# Tuning a nanobody against an Agrobacterium KTSC domain protein

The target is a KTSC domain-containing protein from Agrobacterium, or possibly one domain of it.

Target sequence: MIIKETDRFLKTEEEHEVYVIYWVDGVRHYYIIPKGFDGFSARRDRDNISVVDNRISKGFRLIRSSSGNDMLLHEALLEGDLLDRLLEPQDPEAVQEFKKKLELNDEKPALF

Starting nanobody: EVQLVESGGGLVQAGGSLRLSCVASGIASLRFYTAWYRQPPGNERDWVATIIGGEISYADSVKGRFTVSRDNAKNTLYLQMNSLEPEDTATYYCWDGLRRIWGQGTLVTVSS

Predicted structure:
């Protein structure tokens, strides 16, 4: 999935690949990695955000709960402590490790 | 095996307050996708509250009376329960949503 974020003051547009999607009280949230960031940054659905590619790549897993507060994330984030390191971005190598895992996953056959 | 351990349950009179704690160890994490559930005697497990990232959602039956908080450094989730009612009597469980791990529960009994 790719979202577009607009900045009306700078008159710029930036596209972000989405690595986590989660819903809280029906409100959709995204985790992205902005340029120069060492980890995840949150974006909430709002008028300066638009979905420009709604396709979900292979390797994403849906985690459902009875609350309806669900999450969709890439399975590479479930390995070791990688998600925790990306959520608290104090480890610049975490982004490179994650992107490397994404590249290897894109080369895998489709999962059943 | 990793586990979640709830504590702070007990007997309290209606209108009273309790604070529950849940401590994670091993691979369990309360830092991103975690929840409180409760199971009233003879009933199914009901959702109480969820934290995903920095967002919190409550069941309608507990809004304004219950507050969830988290201490990431201690890997601990809290549930502050105020204005307790007899209908709040249940075994309370914490949940790691990413790893789908349940705690063993702590019993709360609210007497009239």
């Amino acid at each position: 999935m790719i979202i577009k974020e607009t900045d009306r003051f700078l008159k710029t547009e930036e596209e972000h690949e989405v690595y986590v999607i989660y819903w809280v009280d029906g409100v959709r949230h995204y985790y992205i990695i902005p340029k120069g960031f060492d980890g995840f940054s949150a974006r909430r659905d709002r008028d300066n955000i638009s979905v420009v590619d709604n396709r979900i790549s292979k390797g994403f897993r849906l985690i459902r709960s009875s609350s309806g507060n669900d999450m969709l994330l890439h399975e590479a984030l479930l390995e070791g402590d990688l998600l925790d390191r990306l959520l608290e971005p104090q480890d610049p190598e975490a982004v490179q490790e994650f992107k490397k895992k994404l590249e290897l996953n894109d080369e895998k056959p489709a999962l059943f | 095996e990793v586990q979640l351990v709830e504590s702070g349950g007990g007997l309290v009179q209606a209108g009273g307050s309790l604070r529950l704690s849940c401590v994670a160890s091993g691979i369990a994490s309360l830092r991103f996708y975690t929840a409180w559930y409760r199971q009233p005697p003879g009933n199914e497990r009901d959702w109480v509250a969820t934290i995903i990232g920095g967002e919190i959602s409550y069941a309608d039956s507990v809004k304004g009376r219950f507050t969830v908080s988290r201490d990431n450094a201690k890997n601990t989730l809290y549930l502050q329960m105020n204005s307790l009612e007899p209908e709040d009597t249940a075994t309370y469980y914490c949940w790691d949503g990413l790893r789908r791990i349940w705690g063993q529960g702590t019993l709360v009994t609210v007497s009239s």

The site on the target combines strand residues (Tyr22, Val24, Ile63, Met71), a polar loop from Arg64 to Asp70, and helical leucines (Leu78, Leu83, Leu87) near the acidic Asp84 and Glu88. Numbering runs sequentially along each chain, not by an antibody scheme.

All structures and shifts in binding described here are computational predictions, not laboratory observations. Each design builds on the current lead, initially the starting nanobody.

## Design 1: Gly54 to Ile

Changing Gly54 to Ile in CDR2 gives a large predicted loss. The glycine has no steady target contact, and the variant cannot be placed reliably, so contacts offer no explanation.

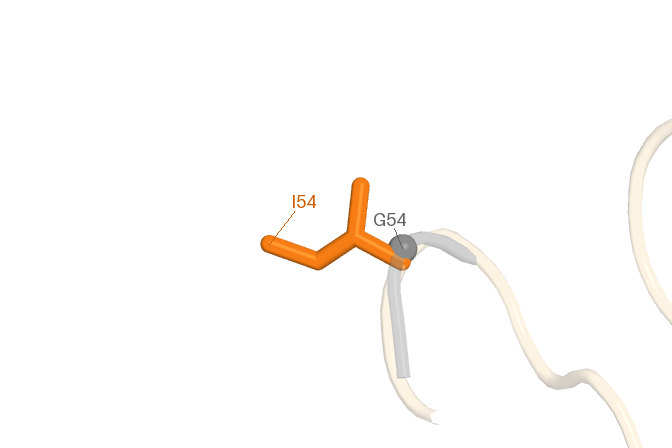
Gly54 to Ile on the earlier pose, with the old side chain gray and the new orange; target residues, otherwise blue, are too distant to draw. Throughout, dashed lines are the polar contacts of just the one model drawn; the description keeps to bonds found in a majority of the models.

## Design 2: Ala28 to Gln

With Ala28 changed to Gln in CDR1, the nanobody is predicted to bind much more weakly. Ala28 has no consistent partner on the target and the variant's placement is uncertain, leaving the cause unclear.

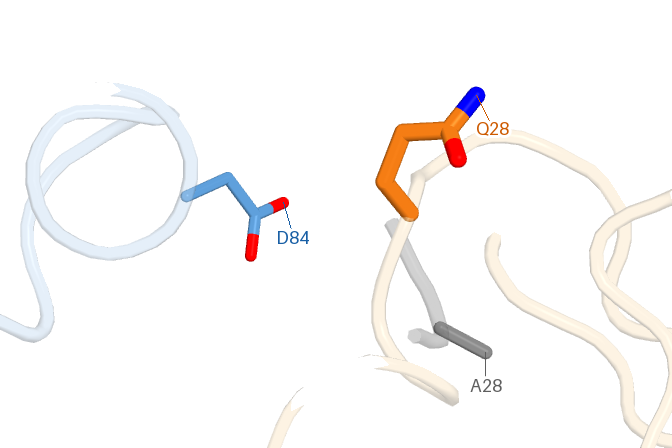
Ala28 to Gln on the earlier pose, with target Asp84.

## Design 3: Arg99 to His

Arg99 to His, in CDR3, is predicted to be very harmful. The arginine only grazes target Gly80, yet the variant has no dependable binding mode. A long, positive side chain may suit this acidic neighborhood better than a shorter, mostly neutral histidine.

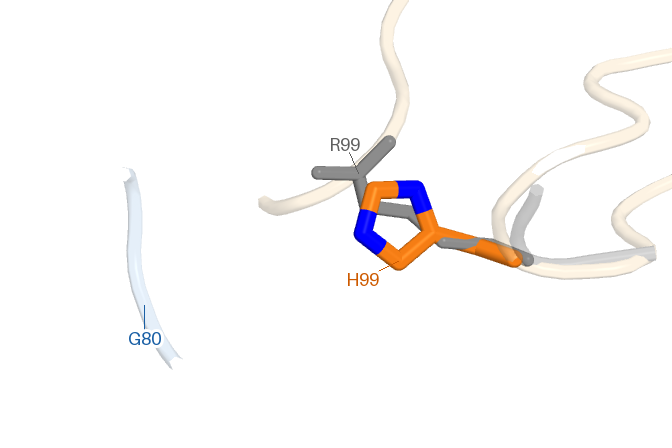
Arg99 to His on the earlier pose, with target Gly80.

## Design 4: Ile56 to Leu and Arg100 to Gln

Together, Ile56 to Leu in CDR2 and Arg100 to Gln in CDR3 improve predicted binding. Either residue at 56 brushes target Val24 and Asp25, while Gln100 keeps a faint contact with target Ile63 but not Arg64.

Elsewhere, binder Ser57 gains a hydrogen bond to target Asn69, while binder Thr50 and Leu98 loosen from target Asn69 and Met71, respectively. Neither change can be credited alone, and both enter the current lead.

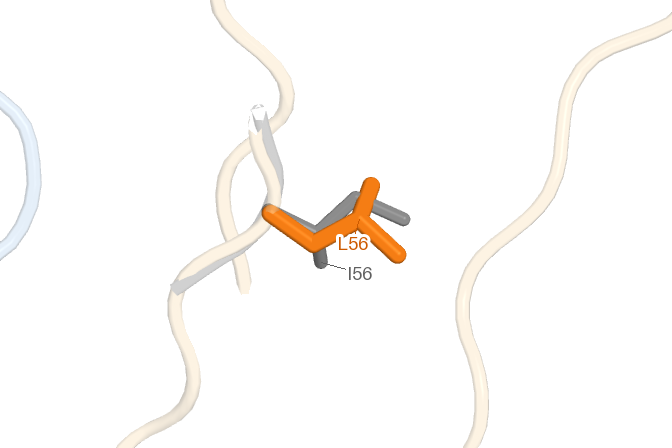
Ile56 to Leu, with no target residue near enough to draw.

## Design 5: Arg31 to Thr and Arg99 to His

Predicted binding is greatly reduced when Arg31 to Thr in CDR1 accompanies Arg99 to His. In the current lead, Arg31 lightly meets target Asp84 and Glu88, and Arg99 forms a salt bridge with Asp84. The variant yields no trustworthy complex. Removing positive charge beside these acids is a plausible cause, though the threonine's share is unknown.

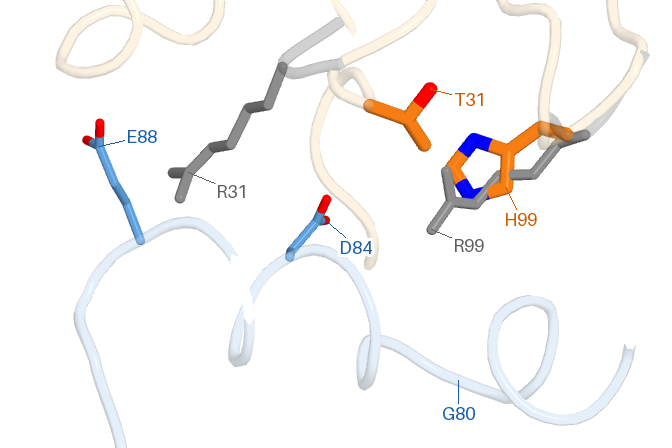
Arg31 to Thr and Arg99 to His on the earlier pose, with target Gly80, Asp84 and Glu88.

## Design 6: Glu55 to Gly

The design changing Glu55 to Gly in CDR2 outperforms the current lead in silico and replaces it. Glutamate rests against target Val24 and His29, whereas glycine merely skims Val24.

In CDR1, Arg31 gains salt bridges to target Asp84 and Glu88. Binder Phe32 trades target Tyr31 and Met71 for Asp84, which loses its hydrogen bond from binder Ser29. Removing the glutamate may let the nanobody settle toward the acidic patch.

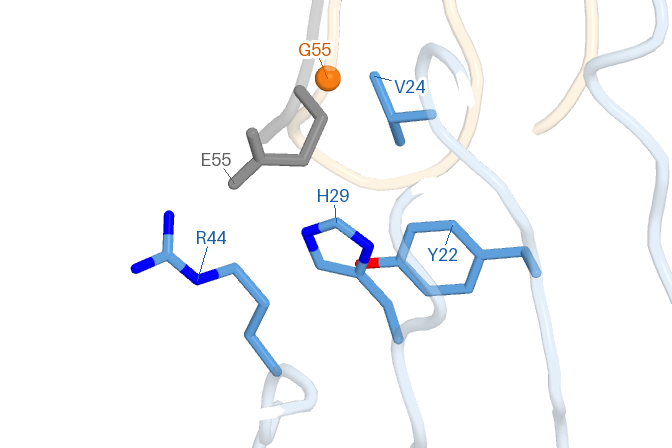
Glu55 to Gly, with target Tyr22, Val24, His29 and Arg44.

## Design 7: Tyr33 to Trp and Leu98 to Ile

A large predicted loss follows from pairing Tyr33 to Trp in CDR1 with Leu98 to Ile in CDR3. Tryptophan keeps the tyrosine's packing partners and adds target Ser65, but lacks its hydrogen bond to the backbone of target Asn69. Ile98 exchanges target Leu78 for Met71, and binder Arg31 loses its bridge to target Asp84. The lost polar bonds may matter, but either change could be responsible.

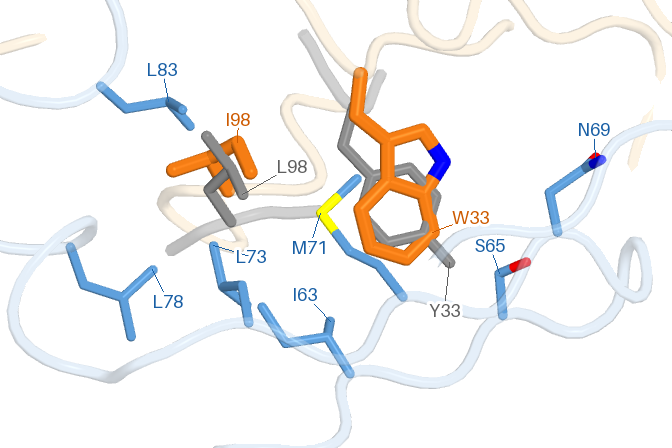
Tyr33 to Trp and Leu98 to Ile, with target residues including Ser65, Asn69, Met71 and Leu78.

## Design 8: Gly54 to Ile

On the current lead, Gly54 to Ile leaves predicted binding essentially unchanged. Glycine only just reaches target Tyr22 and Tyr31. Isoleucine makes a backbone hydrogen bond to Tyr22 and lies against target His29 and Ala42, perhaps offset by losing the bridge from binder Arg31 to target Asp84.

The change is not kept, but the contrast with Design 1 shows how an effect can depend on the surrounding sequence.

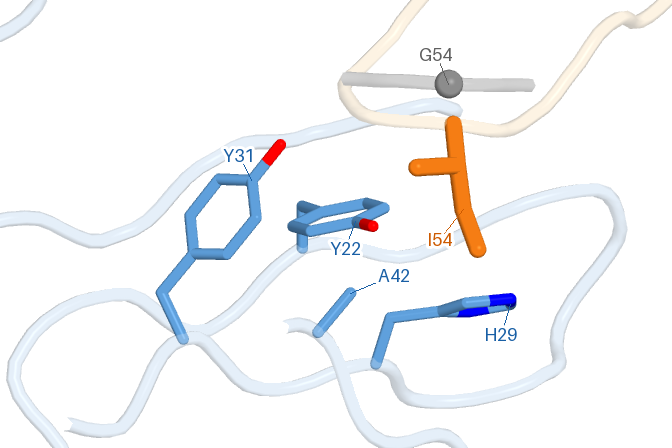
Gly54 to Ile, with target Tyr22, His29, Tyr31 and Ala42.

## Design 9: Ala28 to Gln

Ala28 to Gln, now made on the current lead, underperforms in silico. Unlike alanine, glutamine reaches target Asp81, though only faintly. Binder Phe32 moves from target Asp84 back to Tyr31 and Met71, and binder Tyr33 swaps packing with target Asn69 for a hydrogen bond to Ser65. These mixed shifts give no clear cause.

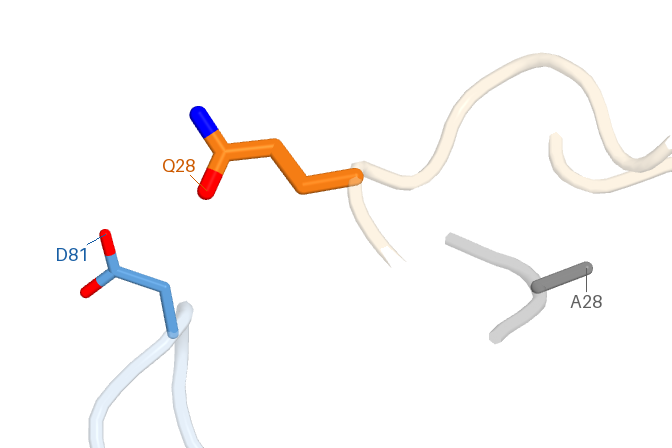
Ala28 to Gln, with the old binder laid onto the new pose and target Asp81 drawn.

## Design 10: Tyr33 to Trp and Thr50 to Arg

Combining Tyr33 to Trp with Thr50 to Arg in CDR2 sharply reduces predicted binding. In the current lead, Tyr33 bonds to the backbone of target Asn69, and Thr50 sits at the edge of target Ser67 and Asn69. The variant cannot be positioned with confidence. Larger side chains may crowd this loop, though their effects cannot be separated.

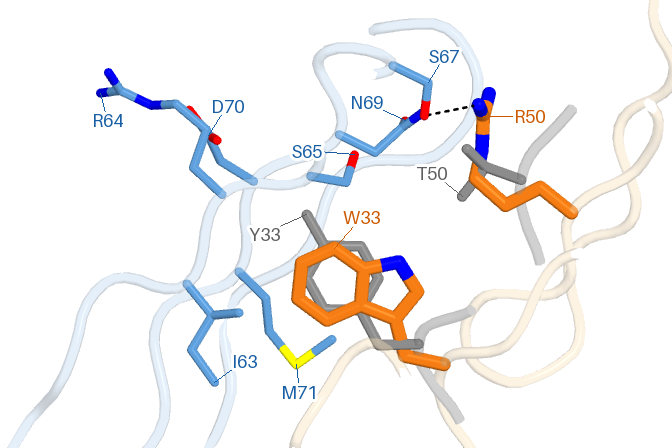
Tyr33 to Trp and Thr50 to Arg, with target residues including Ile63, Ser67, Asn69 and Met71.

## Design 11: Leu98 to Tyr

The Leu98 to Tyr design is predicted to bind more weakly. Leucine nestles against target Leu78 and Leu83. Tyrosine keeps both, adds target Leu73 and Leu77, and hydrogen-bonds to the Leu77 backbone, but binder Arg31 loses its bridge to target Asp84. The bulkier ring may disturb the fit nearby, outweighing its extra contacts.

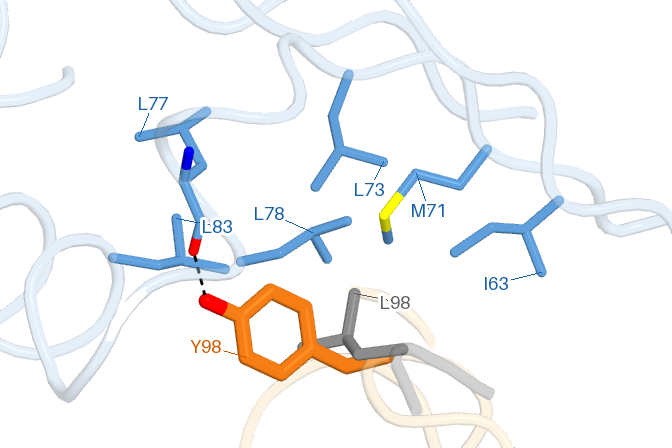
Leu98 to Tyr, with target residues including Leu73, Leu77, Leu78 and Leu83.

## Design 12: Ile52 to Arg

Ile52 to Arg, in CDR2, is predicted to be severely harmful. Isoleucine fits against target Tyr22, Asn69 and Met71, while the arginine variant finds no reliable placement. A long, charged side chain probably suits this partly nonpolar surface poorly.

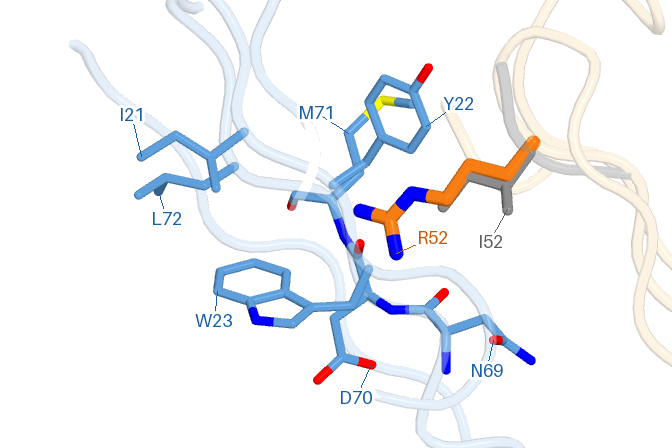
Ile52 to Arg on the earlier pose, with target residues including Tyr22, Asn69, Asp70 and Met71.

## Design 13: Trp95 to Ser

Changing Trp95 to Ser in CDR3 brings a large predicted loss. The indole ring covers target Ile63 and Ser65, whereas serine makes no lasting contact and likely leaves a gap. Among other shifts, binder Ser57 loses its hydrogen bond to target Asn69.

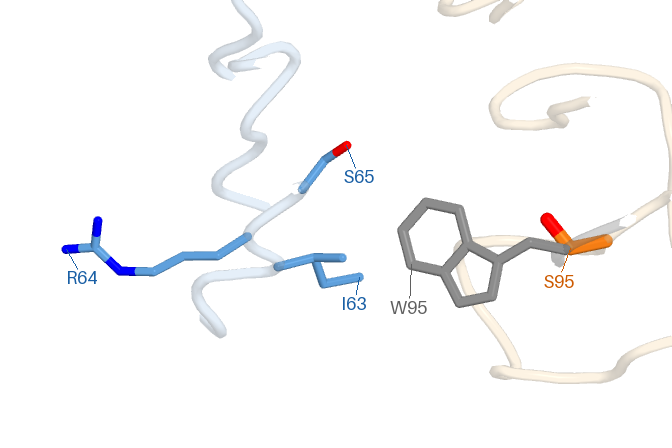
Trp95 to Ser, with target Ile63, Arg64 and Ser65.

## Design 14: Phe32 to Ile

With Phe32 changed to Ile in CDR1, the nanobody is predicted to bind more tightly and becomes the current lead. Isoleucine retains the ring's contacts with target Asp84 and Leu87 and adds Leu83.

Binder Ser29 regains its hydrogen bond to target Asp84, and binder Arg31 presses against target Glu88, although binder Tyr33 loses packing with target Asn69. A compact, branched side chain may seat CDR1 better against the helix.

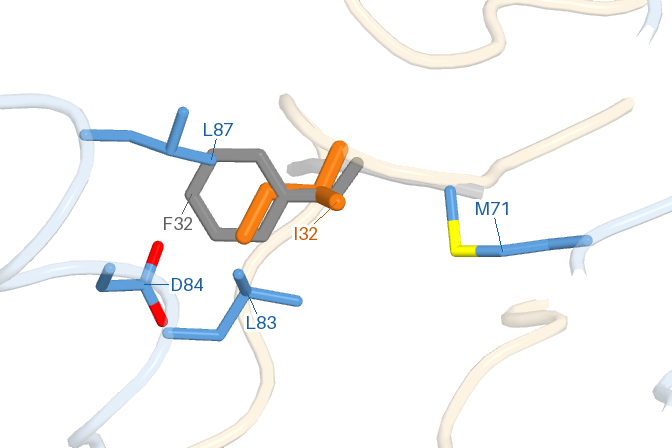
Phe32 to Ile, with target Met71, Leu83, Asp84 and Leu87.

## Design 15: Gly54 to Ile

Alongside Ile32, Gly54 to Ile is predicted to be harmless, without a clear gain, and is not adopted. Glycine's glancing contacts give way to a backbone hydrogen bond with target Tyr22 and packing against Ala42. Meanwhile, target Asp84 loses its bridge from binder Arg31 and its packing with binder Ile32, again suggesting a trade between loops.

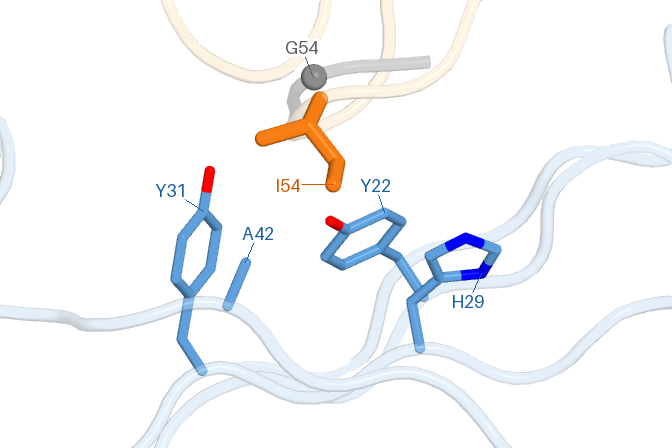
Gly54 to Ile, shown with target Tyr22, His29, Tyr31 and Ala42.

## Design 16: Gly55 to His and Leu98 to Ser

The pair Gly55 to His and Leu98 to Ser underperforms by a wide margin in silico. In the current lead, Gly55 skims target Val24 and Leu98 meets target Leu78 and Leu83. The variant's contacts cannot be assigned reliably. Lost hydrophobic packing at 98, renewed bulk at 55, or both could be responsible.

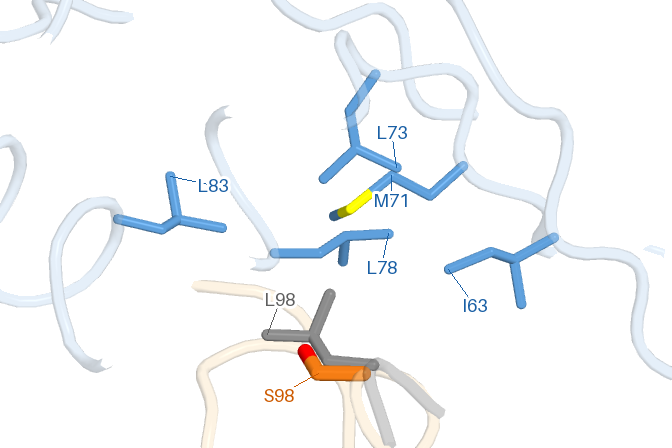
Leu98 to Ser on the earlier pose, with target Ile63, Met71, Leu73, Leu78 and Leu83.

## What this target wants from a binder

Design 14 is the best overall, predicted to bind far more tightly than the start. It carries Phe32 to Ile, Glu55 to Gly, Ile56 to Leu and Arg100 to Gln.

Final sequence: EVQLVESGGGLVQAGGSLRLSCVASGIASLRIYTAWYRQPPGNERDWVATIIGGGLSYADSVKGRFTVSRDNAKNTLYLQMNSLEPEDTATYYCWDGLRQIWGQGTLVTVSS

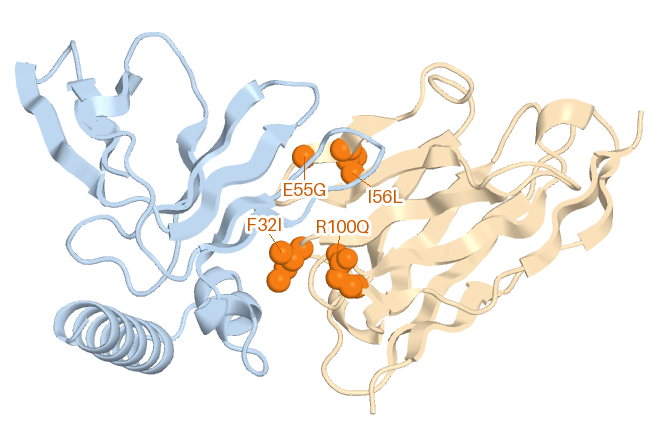
The final complex, with the target pale blue, the binder pale orange and side chains that differ from the start as orange spheres.

The predictions favor medium-sized aliphatic side chains, binder Ile32 and Leu98, against the target's helical leucines. They also favor positive charge nearby: binder Arg31 pairs with target Asp84 and Glu88, and binder Arg99 bonds to the backbone of target Gly80.

Along the target's strands and loops, the favored binder uses nonpolar Ile52 and aromatic Trp95 for packing, with Tyr33 and Ser57 hydrogen-bonding to target Asn69. Glycine is preferred to glutamate at binder position 55, while Leu56 and Gln100 are supported only as a pair.

In the binder, the predictions argue against glutamine at 28, arginine at 52, serine at 95, tyrosine at 98 and histidine at 99, and isoleucine at 54 is neutral at best. Extra contacts bring no predicted gain in any design that gives up the bridge between binder Arg31 and target Asp84.